# A minibinder against ribosomal protein uS7c

The target is the small ribosomal subunit protein uS7c of Staurastrum punctulatum: MSRRSTNEGRLTRPNPVYRNRLVNMLVNIILKNGKKSVAYRILHEAMKTIQQKTKKNPLAVVRQAIRRVTPNVAVKARRRGGSTYQVPVEIKPDQGKALAVRWILAAARKRPGRSMAFKLSYELMDAARQTGNAIRKREETHRMAEANKAFAHYR

The starting binder is a three-helix protein of 66 residues: MSEDVRILVEFMADIAPNGDDMGEYDEILLLLLIAYVAEKQGKTEEEIYREVRREYEKWLRRKRRQ

The predicted pose of the binder on its target:
Amino acid sequence: MSRRSTNEGRLTRPNPVYRNRLVNMLVNIILKNGKKSVAYRILHEAMKTIQQKTKKNPLAVVRQAIRRVTPNVAVKARRRGGSTYQVPVEIKPDQGKALAVRWILAAARKRPGRSMAFKLSYELMDAARQTGNAIRKREETHRMAEANKAFAHYR
Amino acid sequence: MSEDVRILVEFMADIAPNGDDMGEYDEILLLLLIAYVAEKQGKTEEEIYREVRREYEKWLRRKRRQ
Repeated sequence: MSRRSTNEGRLTRPNPVYRNRLVNMLVNIILKNGKKSVAYRILHEAMKTIQQKTKKNPLAVVRQAIRRVTPNVAVKARRRGGSTYQVPVEIKPDQGKALAVRWILAAARKRPGRSMAFKLSYELMDAARQTGNAIRKREETHRMAEANKAFAHYR
Repeated sequence: MSEDVRILVEFMADIAPNGDDMGEYDEILLLLLIAYVAEKQGKTEEEIYREVRREYEKWLRRKRRQ
């Protein structure tokens, strides 16, 4: 039996100083089989569909889809002098990927189809090919930021 | 290392290129992808996570030495 000083080999206990992301994952999956369990099944089924349809590694398709939907900039509403402006703000790479995932899920939900897994698979495949509704959302957001660049000093 | 693990390492490098903490959505997505690979390879999620983490930390150390 080996004991290491790293967090990776230890069982999790509630401790605000000592938090490990993988341990948090395992606790959330085990203790909450609701939304996370459903998300797990949806993603798995979507990835199997991607494998079947493209004959490519579905992990590569998912990665490419997220990279292509990730925005560099967005707009935020700012109040100045009694008026509200759509002000362009730069999006840090780590924050942009969260937006990309959110946009892909929203776009998938709006697709016609029988199941969320089927809809998600097609949106992911489209996004990886630089098409689909999530890509259009990214493009719209970038166009809006460009159209409002005169307000960048109100950040 | 397997193609699956390599892609997961690349994913982790995409979301944490400097060793910074991940956002909640990035963490959840990575965990779901690890679960997919674990099922595919007949391994535990812990085994896959350890492989990915080990290779990611090697990558991070090489990047920092530059």

The site is mostly helical. The target offers nonpolar surface at Leu22, Met25, Tyr40, Leu43, Met47 and Leu59, hydrogen-bonding groups at His44 and Asn57, and positive charge at Arg21, Arg63, Arg67 and Lys97. The binder meets it chiefly with its first two helices.

Every structure and outcome here is predicted, and none rests on measurement. Each candidate makes one change to the running best, initially the starting binder, and that change is carried forward only if the candidate ranks higher.

## 1. Isoleucine in place of Leu32

Leu32, in the binder's second helix, rests against target Tyr40 and Leu43. With isoleucine there, predicted binding is weaker, and the binder cannot be placed with confidence. Isoleucine is the same size but branches nearer the backbone, so shape probably matters here.

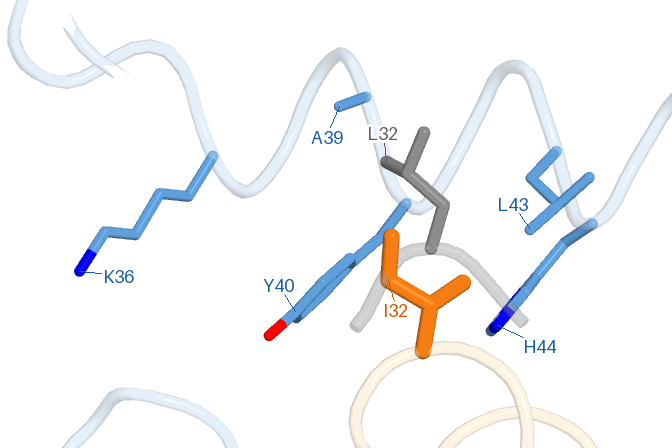
Isoleucine (orange) in place of Leu32 (gray), with target Lys36, Ala39, Tyr40, Leu43 and His44 in blue. In every panel, a dashed line is a polar contact in that particular model; a bond that most other predictions lack is treated as absent in the text.

## 2. Proline in place of Asp21

From the loop between the binder's first two helices, Asp21 forms a salt bridge with target Arg21. The proline candidate comes out ahead in the prediction and becomes the running best. Pro21 makes no consistent contact with the target, and the binder shifts position. Proline restricts the backbone, so a stiffer loop may position the helices well enough to outweigh the lost bridge.

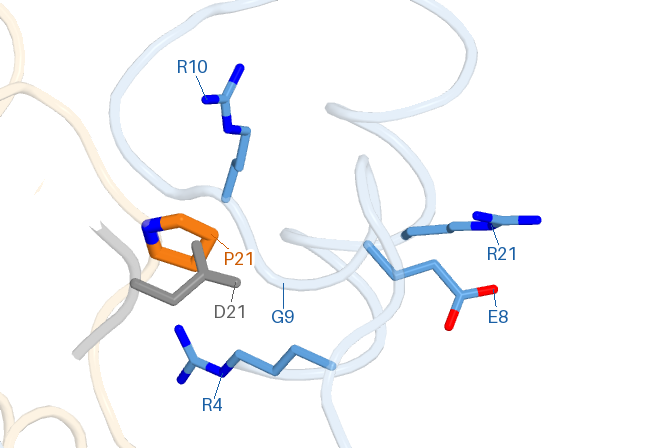
Proline in place of Asp21, with target Arg4, Glu8, Arg10 and Arg21.

## 3. Leucine in place of Asp4

Asp4, early in the binder's first helix, hydrogen-bonds to target Asn57 and touches Leu59. Leucine is far inferior by the score and leaves the docking uncertain. Its side chain cannot form a hydrogen bond, which is the likely cost.

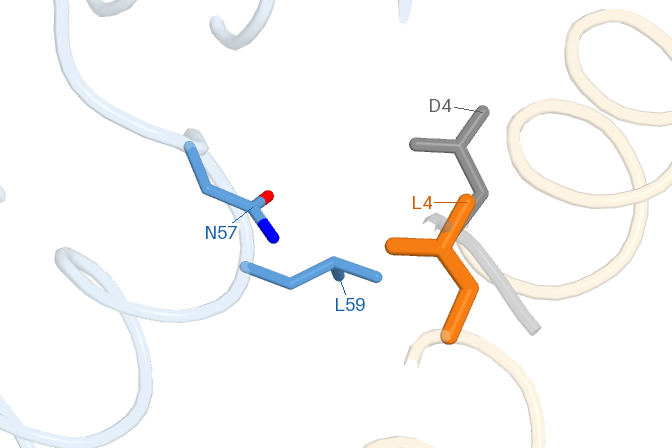
Leucine in place of Asp4, with target Asn57 and Leu59.

## 4. Isoleucine in place of Tyr25

Tyr25, in the binder's second helix, touches target Ala98 in the starting complex but has no regular partner in the running best. Predicted binding is stronger with isoleucine, and the change is kept alongside Pro21. The binder moves, and Ile25 lies against target Ala98 and Val101. A compact aliphatic group seems to suit these small nonpolar residues better than a long aromatic one with a polar tip.

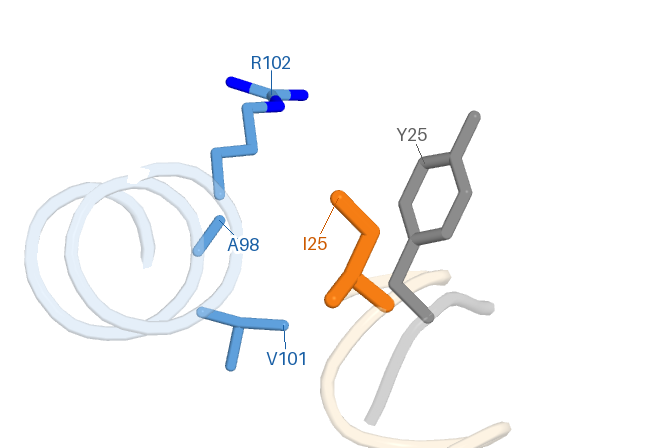
Isoleucine in place of Tyr25, with target Ala98, Val101 and Arg102.

## 5. Tyrosine in place of Leu33

Leu33 reaches from the binder's second helix to target Met47 and Leu59. Tyrosine comes out far behind in the prediction, with no dependable bound arrangement. Its rigid ring and hydroxyl are probably hard to accommodate in this nonpolar part of the site.

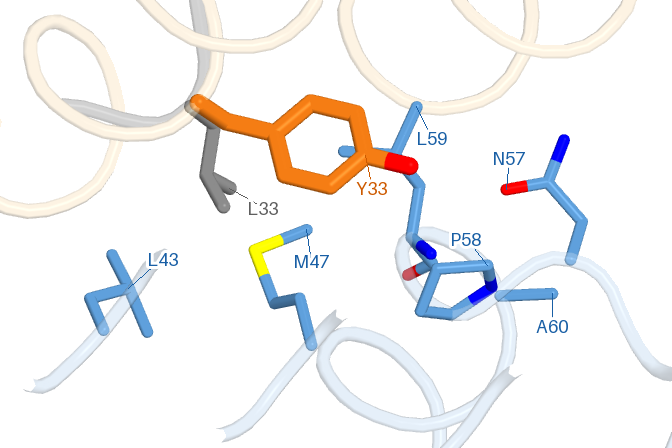
Tyrosine in place of Leu33, overlaid on the earlier pose, with target Leu43, Met47, Pro58 and Leu59.

## 6. Glutamate in place of Asp14

Asp14, in the binder's first helix, makes salt bridges with target Arg63 and Arg67. Predicted binding is much weaker with glutamate, and the geometry of the complex is uncertain. The charge is unchanged, so the extra methylene may put the carboxylate out of register with the arginines.

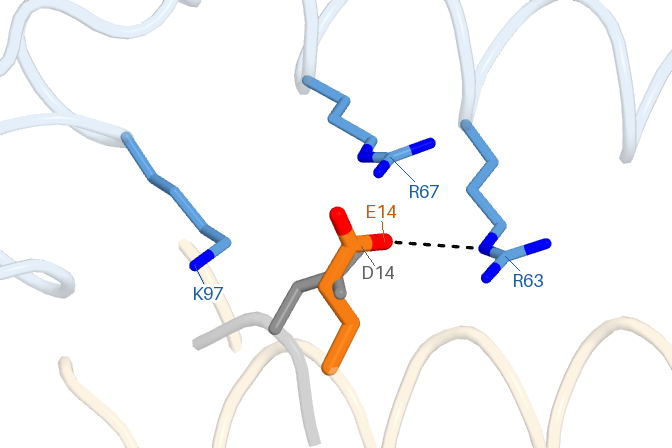
Glutamate in place of Asp14, with target Arg63, Arg67 and Lys97.

## 7. Valine in place of Ile7

On the same binder helix, Ile7 covers target Asn57, Leu59 and Ala60. By the score, valine is far inferior, and no reliable placement emerges. Valine keeps the branching but is one carbon smaller, which suggests that this position needs isoleucine's full reach.

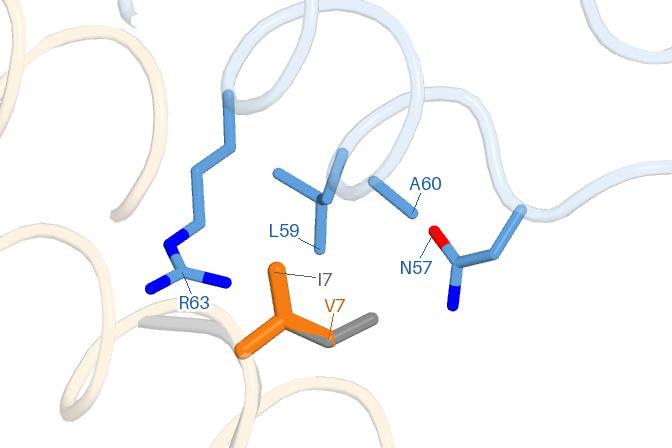
Valine in place of Ile7, overlaid on the earlier pose, with target Asn57, Leu59, Ala60 and Arg63.

## 8. Leucine in place of Phe11

Phe11, one turn further along the binder, leans on target Arg63 and Ile66. Leucine comes out far ahead in the prediction and joins Pro21 and Ile25 in the running best.

Leu11 only grazes those two residues, and the new contacts appear elsewhere: binder Ile7 reaches target Arg63, binder Leu32 reaches target Ile29, and binder Leu33 reaches target Leu43. Binder Tyr36 gives up target Pro58. Removing the bulky ring plausibly lets both helices settle more snugly, so a residue that touches the target can still be in the way.

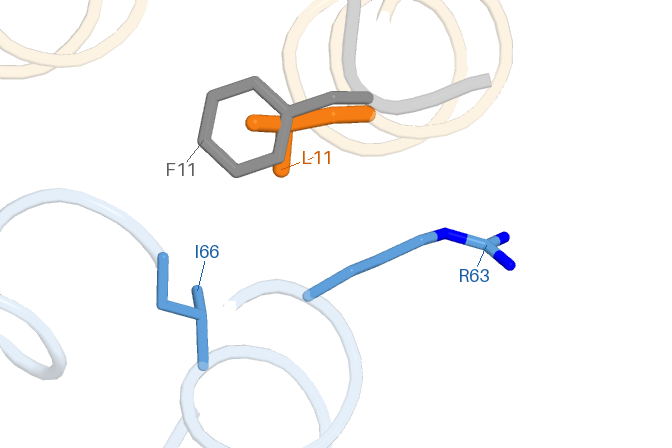
Leucine in place of Phe11, with target Arg63 and Ile66.

## 9. Methionine in place of Leu33

Binder Leu33 now sits among target Leu43, Met47 and Leu59. Methionine makes predicted binding much weaker. It trades target Leu43 for Val62 as the binder shifts. Binder Leu11 and Tyr36 pick up target Arg63 and Pro58, respectively, while binder Ile7 and Leu32 lose target Arg63 and Ile29. The longer, unbranched chain appears to undo the fit gained with Leu11.

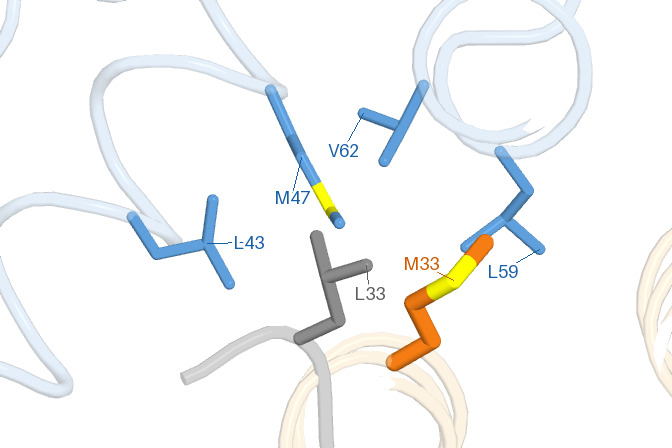
Methionine in place of Leu33, with target Leu43, Met47, Leu59 and Val62.

## 10. Isoleucine in place of Tyr36

Tyr36, in the binder's second helix, spans target His44, Met47 and Leu59. The isoleucine candidate is inferior by the score. In an altered pose, Ile36 touches target Leu43 instead, binder Leu32 loses target Ile29, and binder Glu45 loses target Leu26. The broad ring probably helps fix the binder's orientation.

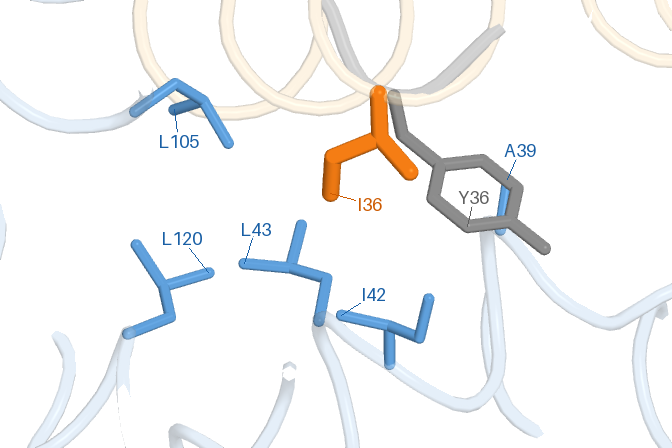
Isoleucine in place of Tyr36, with the old binder overlaid on the new pose and target Ala39, Ile42, Leu43, Leu105 and Leu120 drawn.

## 11. Glutamine in place of Leu8

Leu8, in the binder's first helix, only brushes target Leu59. Glutamine falls far behind in the prediction, and its docking is unresolved. So slight a contact does not explain the result; the leucine may instead support the binder's own fold.

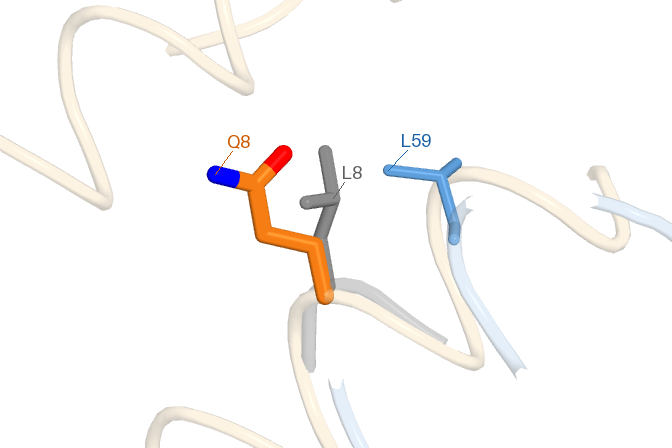
Glutamine in place of Leu8, overlaid on the earlier pose, with target Leu59.

## 12. Threonine in place of Ile7

In the running best, binder Ile7 contacts target Asn57, Leu59, Ala60 and Arg63. Threonine gives much weaker predicted binding and no trustworthy model of the complex. It is shorter, like valine, and polar as well, so both results point to a need for nonpolar bulk.

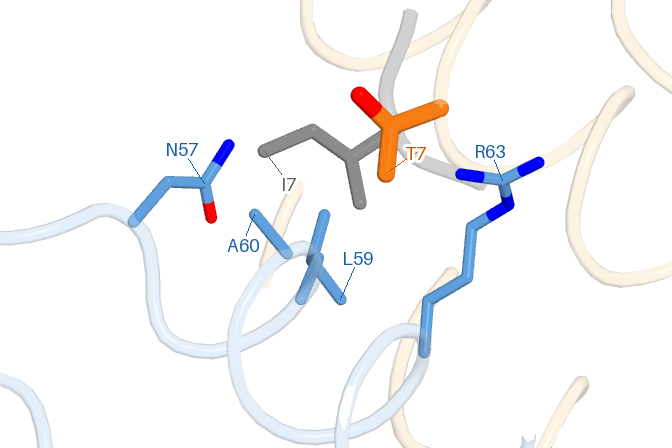
Threonine in place of Ile7, with target Asn57, Leu59, Ala60 and Arg63.

## 13. Lysine in place of Leu33

The partners of binder Leu33 remain target Leu43, Met47 and Leu59. Lysine is far inferior by the score, and the binder's position is left in doubt. Burying a charge among these nonpolar residues would likely cost its hydration with little in return.

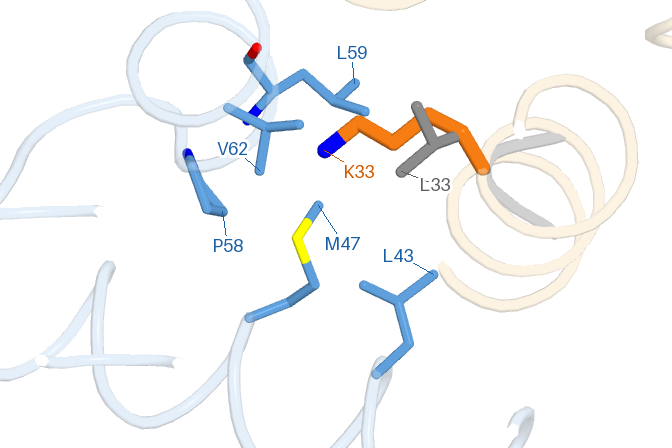
Lysine in place of Leu33, overlaid on the earlier pose, with target Leu43, Met47, Leu59 and Val62.

## 14. Valine in place of Asp4

Binder Asp4 retains its hydrogen bond to target Asn57 and its contact with Leu59. In the prediction, valine comes out far behind, without a well-defined binding mode. Two differently shaped nonpolar residues fare alike here, strengthening the inference that the hydrogen bond matters.

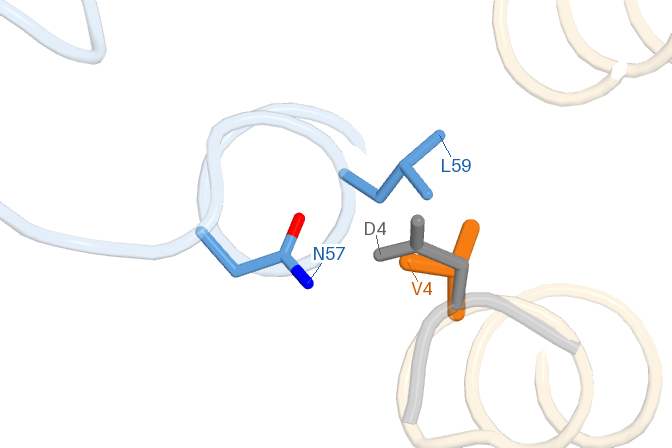
Valine in place of Asp4, overlaid on the earlier pose, with target Asn57 and Leu59.

## 15. Phenylalanine in place of Leu32

Binder Leu32 now touches target Ile29, Tyr40 and Leu43. Predicted binding is weaker with phenylalanine. The ring keeps those partners and adds target Ala39, but neighboring binder Leu33 loses target Leu43. The extra bulk may gain its contact at the expense of the fit next door.

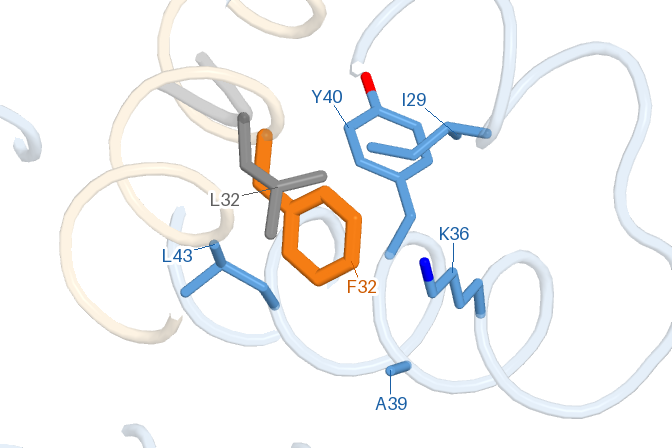
Phenylalanine in place of Leu32, with target Ile29, Ala39, Tyr40 and Leu43.

## 16. Glutamine in place of Asp14

Binder Asp14 now forms a salt bridge with target Arg63 and lies against Arg67. The glutamine candidate is far inferior by the score and cannot be docked reliably. Glutamine is neutral and, like glutamate, longer than aspartate. Length could explain both results, so the role of charge is not isolated.

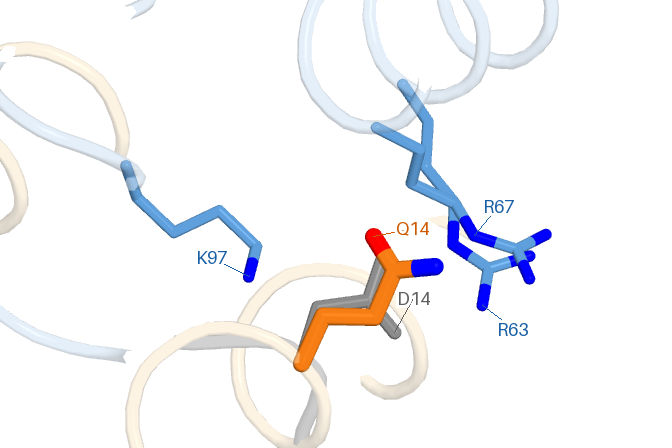
Glutamine in place of Asp14, overlaid on the earlier pose, with target Arg63, Arg67 and Lys97.

## 17. Serine in place of Leu32

Binder Leu32 still occupies the patch formed by target Ile29, Tyr40 and Leu43. With serine, predicted binding is much weaker. Ser32 keeps target Tyr40 and Leu43 but misses Ile29. Binder Glu3, Leu31 and Tyr36 lose target Asn57, Met25 and Leu59, respectively, although binder Asp14 and Tyr49 gain target Lys97 and Leu26. A small polar group probably underfills the patch and loosens the wider interface.

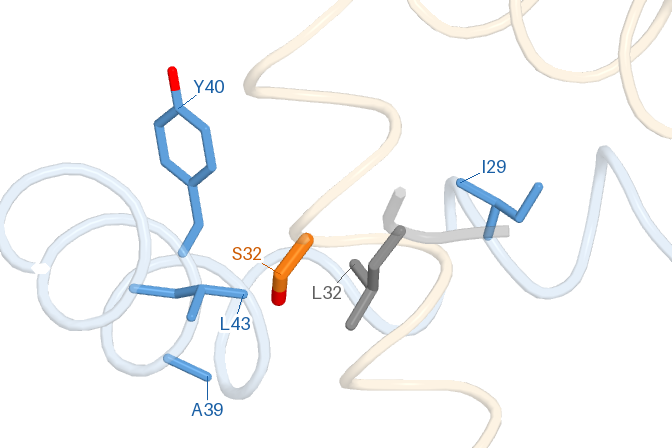
Serine in place of Leu32, with target Ile29, Ala39, Tyr40 and Leu43.

## What the predictions favor

The best design carries Leu11, Pro21 and Ile25, comes out far ahead of the start in the prediction, and has a confidently modelled interface.

Its sequence is: MSEDVRILVELMADIAPNGDPMGEIDEILLLLLIAYVAEKQGKTEEEIYREVRREYEKWLRRKRRQ

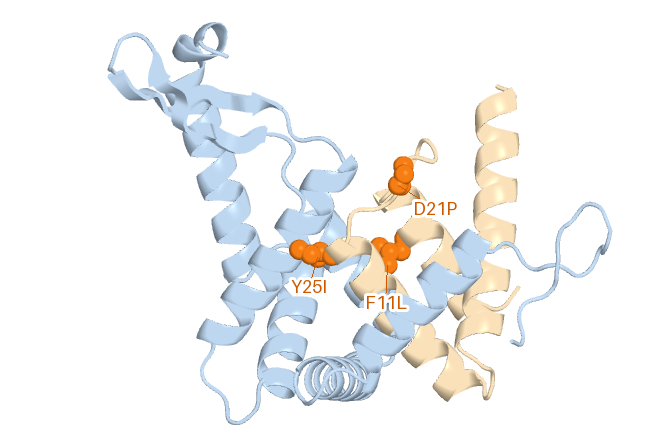
The final complex, with the target pale blue, the binder pale orange and the side chains that differ from the start as orange spheres.

At the center, the predictions favor a closely fitted nonpolar face on the binder's second helix. Leucine suits position 32, against target Ile29, Tyr40 and Leu43, and position 33, against target Leu43, Met47 and Leu59. A tyrosine ring at 36 covers target His44, Met47 and Leu59, while isoleucine at 25 meets target Ala98, Val101 and Arg102.

Along the first helix, they favor a hydrogen-bonding aspartate at 4 for target Asn57, the full bulk of isoleucine at 7, and a short acidic side chain at 14 beside target Arg63 and Arg67. Binder Glu10 and Glu27 add modelled salt bridges to target Arg63 and Arg21, though no candidate tests them. Positions with little direct contact count too, with leucine preferred at 8 and 11 and proline at 21.

The changes to avoid, by these predictions, are nonpolar residues at 4, shorter ones at 7, glutamine at 8, a return to phenylalanine at 11, longer side chains at 14 and isoleucine at 36. At 32 and 33 every replacement tried ranks below leucine, even the nonpolar ones, which suggests that this target selects for shape as well as hydrophobicity.